Side-chain swaps in a minibinder against cell wall protein PhiA

A loop tyrosine, followed by a glycine and three consecutive prolines, was the landmark of this site on the cell wall protein PhiA from Mycosphaerellaceae. The binder was a helical design of 64 residues. Every structure and outcome here came from computational prediction, and no binding was measured.

Target sequence, possibly one domain of the protein: MLLQTLLALTPLALASAIPQAPNTAIPTFGDRFGITATGPGITNIDLRAQAGRLYIGGPQTPHCENAARQDFATFVRYSDKTLYLFKYGPPPQQVWVDASGMGQGITGYANVDGNSTAPRNASWGAWEVDEGTGEVSFEGVGAKACPTGEEGRWSLWFSESEMPGWQSGCVDVGLRAYAAPARVACEYTTE

Starting binder: QSLLELIVNDDNLMVAFIQFFEYVEAQLEEAEDEDDDEAEEKIAQMLRQYFPYIASKLRKRQQQ

The two are predicted to dock like this:
């Protein structure tokens, strides 16, 4: 069984197998992971979750295990292409994109219960993490970072438009998932 | 309709149970030989949070 597990590593995994530190590994389903964004003016900045929205950089005030303070949001994804914040206790906090004409690709999260604050037309599925690169996309659409007026903080959008939400100054960003097995669970704010 | 069928047919309920059992595993791993009572109390407290959520999900399914 142990030898079978080692030999059952796919030929692709063996062919690309460079020992990786946990924080550079590409996560698989059920793994805890962070996401960083990189693009013009944005270098390897973690996503944060605050007040029902996802941001690149900026503050967050989650309630974490052991009163931990974390300057990053931690995620988990499953094989049905859903994406959640890593949290204990009900309800789950699920990530959405509103790709409708009103939402234009704005990205957030909500408690998935009877009192969800998600937009009516929110899309919940079709999250992808590329197994070779760790790139994160939603329905094949890449990410944009849009200025918030607060230095060091950008809102996250998934849109082909150069001006999602009629905003100027948005830039394309690459999102990179990285495994983070030592991170603790947090409940993120949903105001 | 059995509880297992409801869980496997509701993605958010399945995720909630996965997260609960991961919490149980974490508490049991964190417990040293003499800390089992603390882990059990934390697990019981977490389970009590799940009862209202599960009941709400089951009630909504019956209305459909």
């Amino acid at each position: 069984m142990l030898l079978q597990t080692l030999l059952a590593l796919t030929p692709l995994a063996l062919a690309s197998a460079i020992p990786q530190a946990p924080n550079t590994a590409i996560p698989t389903f059920g793994d805890r992971f962070g996401i960083t964004a990189t693009g013009p003016g944005i270098t390897n900045i973690d996503l944060r979750a605050q007040a029902g929205r996802l941001y690149i950089g900026g503050p967050q005030t989650p309630h974490c295990e052991n009163a931990a303070r974390q300057d990053f949001a931690t995620f988990v994804r499953y094989s049905d292409k859903t994406l959640y914040l890593f949290k204990y206790g009900p309800p789950p906090q699920q990530v959405w994109v509103d790709a409708s004409g009103m939402g234009q690709g704005i990205t957030g999260y909500a408690n998935v219960d009877g009192n969800s604050t998600a937009p009516r037309n929110a899309s919940w599925g079709a999250w992808e993490v590329d197994e070779g690169t760790g790139e994160v996309s939603f329905e094949g659409v890449g990410a944009k970072a849009c200025p918030t007026g607060e230095e060091g903080r950008w809102s996250l959008w998934f849109s082909e438009s150069e001006m999602p939400g009629w905003q100027s100054g948005c830039v394309d960003v690459g999102l990179r998932a990285y495994a983070a097995p030592a991170r603790v669970a947090c409940e993120y704010t949903t105001e | 309709q059995s509880l297992l069928e409801l869980i496997v047919n509701d993605d958010n309920l399945m995720v909630a149970f996965i997260q609960f059992f991961e919490y149980v595993e974490a508490q049991l791993e964190e417990a040293e030989d003499e800390d089992d009572d603390e882990a059990e109390e934390k697990i019981a407290q977490m389970l009590r949070q799940y009862f209202p959520y599960i009941a709400s999900k089951l009630r909504k399914r019956q209305q459909q």

That tyrosine, target Y88, lay against binder Y23 and M46. The binder's helix 3 followed the target's G89 to P92 loop, while helix 2 set N12, V15 and I18 against the target's strand tyrosines, Y78 and Y84.

1. In the K60F variant, predicted recognition of the target was about equal to that of the starting design. Binder K60, on helix 3, had only grazed target G114, and the phenylalanine found no lasting partner. Binder Y50 lost its hydrogen bond to the backbone of target G89, with no evident net cost. The starting design remained the running best.

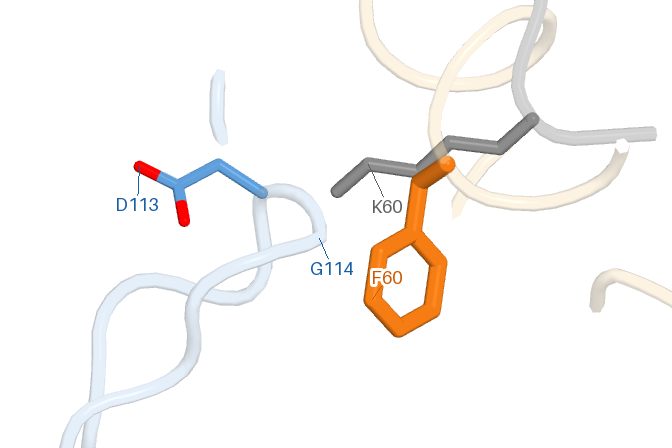
K60F near target D113 and G114, with the old side chain in gray, the new one in orange and target residues in blue. Throughout, dashed lines are the polar contacts of just the one model drawn; the text counts only contacts that most of the models share.

2. The predicted effect of E22D was favorable for binding. On helix 2, the glutamate had merely brushed target G30, F86 and Y88. The aspartate formed salt bridges with target R32 and R183, and both hydrogen-bonded to Y88 and rested against it. Binder E25 and E29 also gained salt bridges to target R183. Since the charge was unchanged, the shorter side chain presumably placed its carboxylate better. E22D was carried forward.

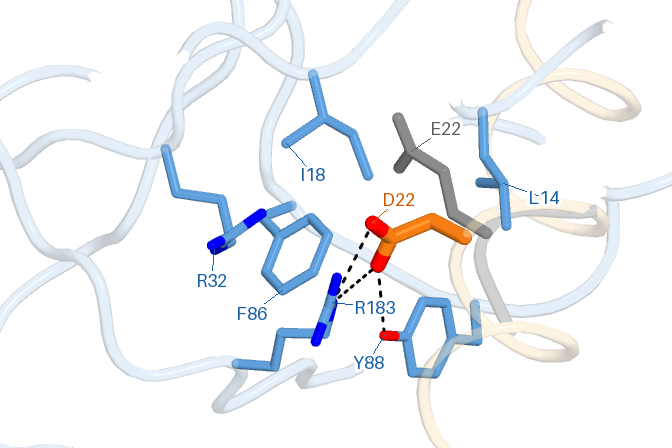
E22D with target R32, F86, Y88 and R183, the old binder superposed on the new pose.

3. F20L, F21L and Y53R together were predicted to bind far more loosely than the running best, and the variant could not be placed reliably on the target. Binder F20 and F21, on helix 2, had made no steady target contact, whereas Y53, on helix 3, had covered target P90, P91, P92 and D113. Aromatic rings stack well on prolines, which made Y53R a suspect, but the leucines might also have disturbed the binder's own packing. None was kept.

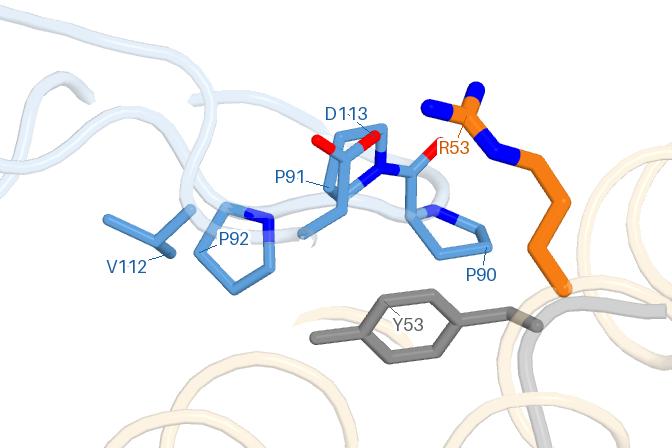
Y53R with target P90, P91, P92 and D113, the variant superposed on the earlier pose.

4. In the D22N variant, computed recognition was poorer than in the running best. The amide only skimmed target Y88, giving up the aspartate's hydrogen bond there and its salt bridges to target R32 and R183. The binder shifted, and its E25 and E29 parted from R183. With glutamate and asparagine both inferior, position 22 appeared to need negative charge and short reach together, and D22 stayed.

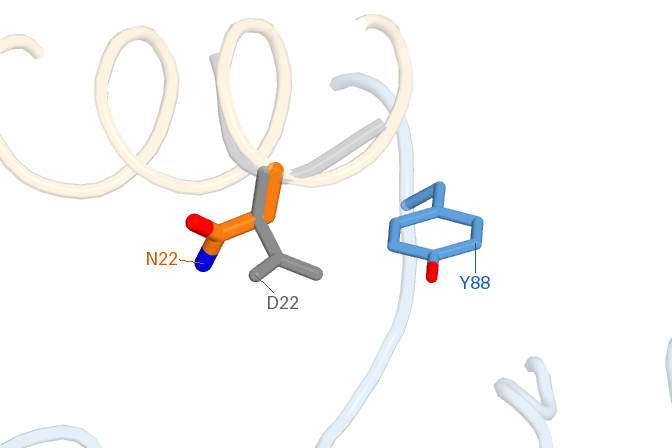
D22N with target Y88, the old binder superposed on the new pose.

5. For V15M, A26E and Y50R, the modelled effect was strongly unfavorable, leaving no dependable binding arrangement. On helix 2, V15 had nestled among target Y78, Y84 and P92, and A26 had lightly touched target Y88 and R183. On helix 3, Y50 had leaned on target G89 and P90. Crowding at position 15 or loss of the ring at 50 was plausible, but the swaps could not be judged separately, and all were dropped.

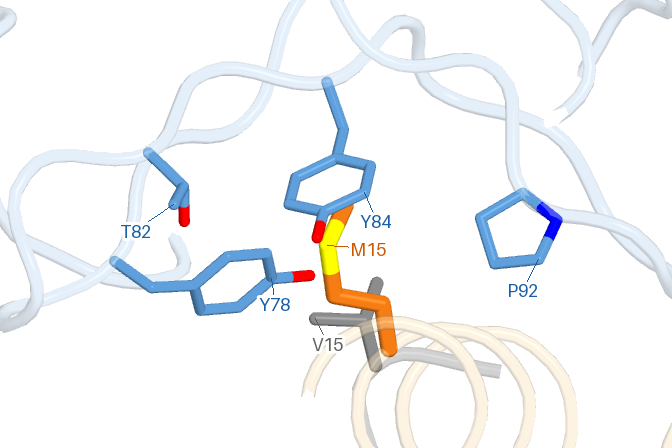
V15M with target Y78, Y84 and P92, the variant superposed on the earlier pose.

6. The variant with Q19I, E40F and L47E was expected to be much looser than the running best, and its position on the target was uncertain. Binder Q19, on helix 2, had made glancing contacts around target Y78, Y84 and K87, while E40 and L47, on helix 3, had no regular target partner. A charge replacing leucine might have destabilized the helical bundle, although no single swap could be blamed. The running best stood.

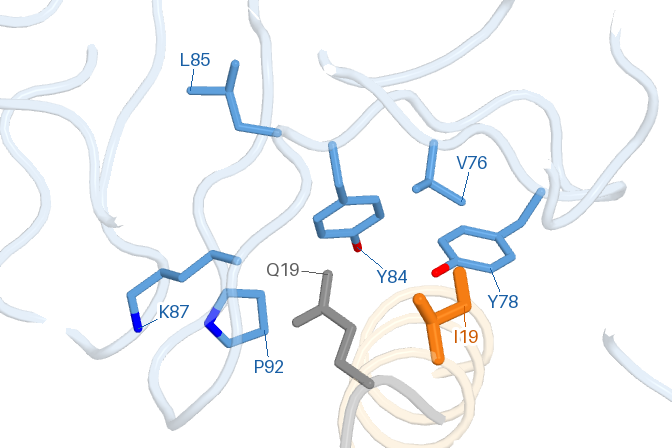
Q19I with target V76, Y78, Y84 and K87, the variant superposed on the earlier pose.

7. With E25Y, predicted recognition was far poorer than in the running best. Binder E25, on helix 2, had lain against target R183 in a salt bridge, and the tyrosine variant gave no convincing complex. A bulky neutral ring was probably a poor substitute for a carboxylate beside that arginine. E25 was retained.

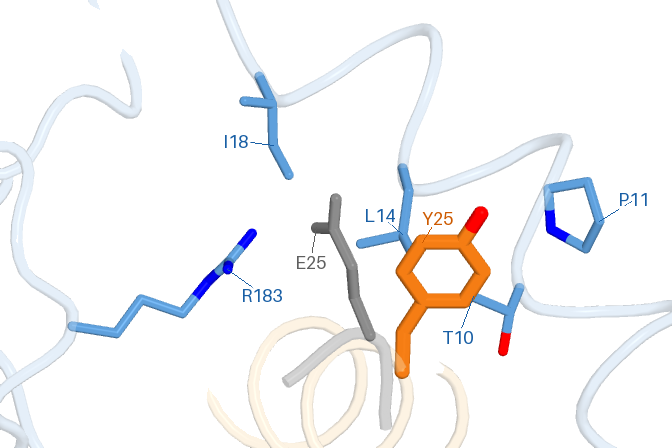
E25Y with target L14, I18 and R183, the variant superposed on the earlier pose.

8. The computed effect of Y53Q was highly unfavorable for binding. Without the ring that had spanned target P90 to P92 and D113, the binder found no trustworthy placement. This swap isolated position 53, and suggested that a flexible polar chain could not replace a flat aromatic face against the prolines, consistent with the earlier variant containing Y53R. The tyrosine stayed.

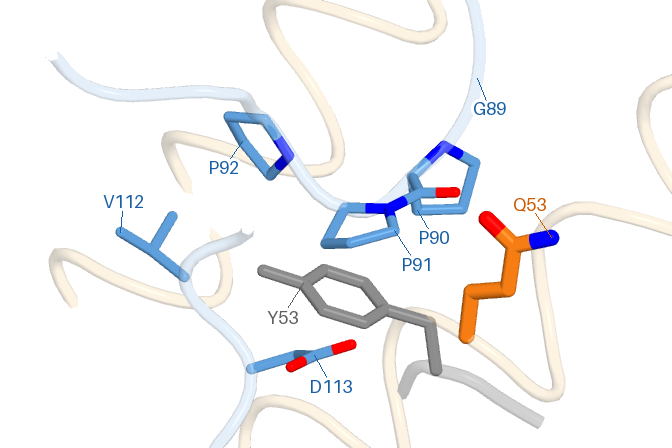
Y53Q with target P90, P91, P92 and D113, the variant superposed on the earlier pose.

9. D11Q was predicted to bind more tightly than the running best. Binder D11, early in helix 2, had held its negative charge close to target D80. The glutamine instead settled against D80 and hydrogen-bonded to it, apparently turning a repulsion into an attraction. Target D113 also gained a hydrogen bond from binder Y53, along with packing and a salt bridge from binder K57. D11Q joined E22D in the running best.

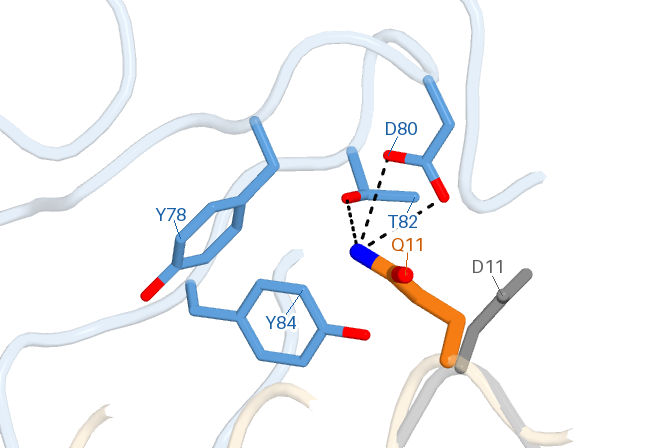
D11Q with target Y78, D80, T82 and Y84.

10. In the M46K variant, modelled recognition roughly matched that of the running best. The methionine, on helix 3, had rested on target Y88 and G89, and the lysine kept the Y88 contact while forming a salt bridge to target E65. Binder Y53 traded its contacts with target D113 for packing on P92 and a hydrogen bond to the V112 backbone, and binder K57 no longer packed against D113. Gains and losses may have cancelled, and M46 remained.

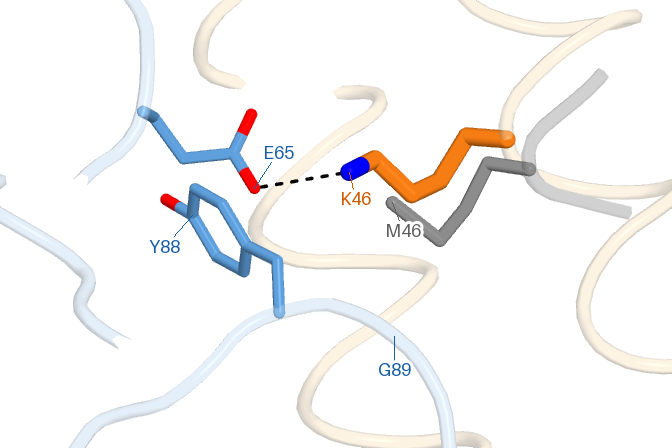
M46K with target E65, Y88 and G89.

11. For V15L, the predicted effect on binding was strongly unfavorable. Leucine touched the same target residues as valine: Y78, Y84 and P92. Around it, however, binder N12 lost its hydrogen bond to target Y84, binder A16 left target P92, and binder Q19 lost its hydrogen bond to the target's K87 backbone. New hydrogen bonds from binder Y50 and Y53 to the target backbone at G89 and V112 did not compensate. The larger side chain probably propped helix 2 off the surface, a reading compatible with the variant containing V15M. Valine was kept.

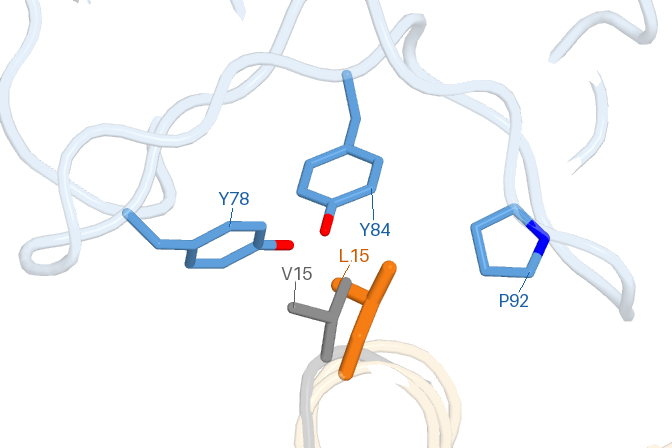
V15L with target Y78, Y84 and P92, the old binder superposed on the new pose.

12. Q19F, S56M and Q62E together gave a complex expected to be tighter than the running best. Binder position 19 exchanged its hydrogen bond to the target's K87 backbone for packing against target V76 and F86, nonpolar partners well suited to a phenyl ring. On helix 3, M56 reached target D113 where serine had made no steady contact, and position 62 remained out of the interface. Binder V15 lost touch with target P92. The added packing was a likely cause of the gain, though no swap was tested alone. All three were carried forward.

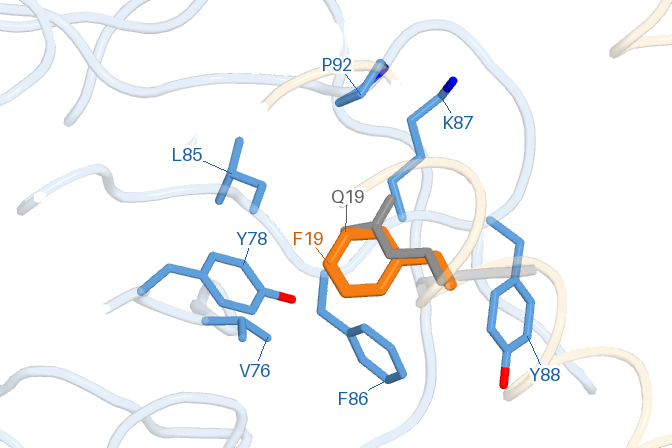
Q19F with target V76, Y78, F86 and K87.

13. In the K60M variant, predicted recognition was much poorer than in the running best, with no well-defined complex. Binder K60 had only brushed target D113, so the contacts did not explain the loss. Phenylalanine had been tolerated here in the starting design, which argued against a simple need for positive charge. K60 stayed.

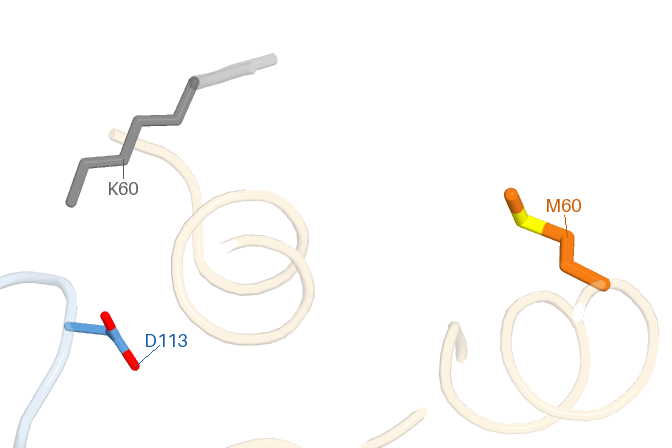
K60M with target D113, the variant superposed on the earlier pose.

14. The modelled effect of Y23A was severely unfavorable for binding. Binder Y23, on helix 2, had packed against target Y88, and the alanine variant could not be positioned with any certainty. A methyl group presumably left too little surface to support the target's ring. The swap was discarded.

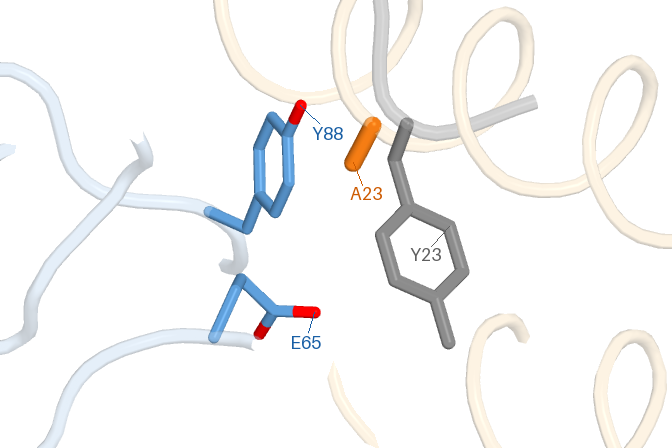
Y23A with target E65 and Y88, the variant superposed on the earlier pose.

15. D33G was computed to be far looser than the running best. Neither aspartate nor glycine at this binder loop position made lasting contact with the target, yet the binder moved. Direct contacts offered no explanation, although glycine might have loosened the link between helices 2 and 3. D33 was retained.

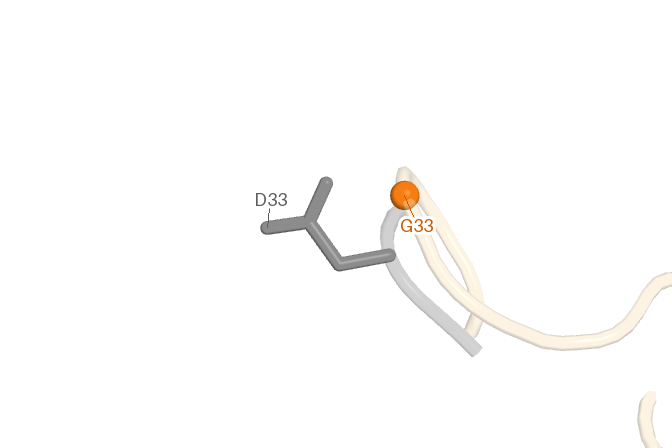
D33G, the old binder superposed on the new pose, with no target residue near enough to draw.

The best design overall carried D11Q, Q19F, E22D, S56M and Q62E. It was predicted to be far better than the start, and its interface was modelled with confidence.

Final binder: QSLLELIVNDQNLMVAFIFFFDYVEAQLEEAEDEDDDEAEEKIAQMLRQYFPYIAMKLRKREQQ

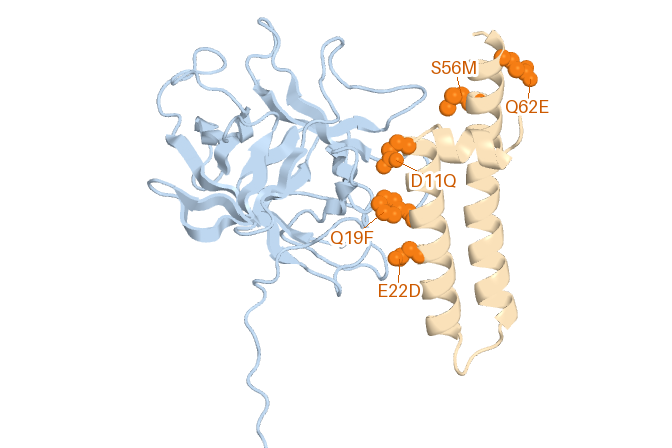
The whole final complex, with the target in pale blue, the binder in pale orange and side chains that differ from the start as orange spheres.

On the binder's helix 2, the predictions favored a short acid at position 22, engaging target R32 and Y88, and an aromatic ring at 23 against Y88. They preferred a neutral hydrogen-bonding amide at 11 beside target D80, and a compact valine at 15, which shared the target's Y78 and Y84 surface with binder N12 and I18. Phenylalanine at 19 fitted target V76 and F86, though its benefit was seen only in combination. Glutamate was preferred to tyrosine at 25, even though its salt bridge to target R183 was absent from the final interface.

On helix 3, the predictions favored tyrosine at 53 over the target's prolines, with binder M46, Q49 and Y50 lining the same loop and binder M56 and K57 meeting target D113. They argued against enlarging binder position 15, neutralizing or lengthening 22, removing the rings at 23 or 53, and placing an acid next to target D80. They also advised caution at the margins, since K60M and D33G each carried a large predicted cost despite little or no target contact.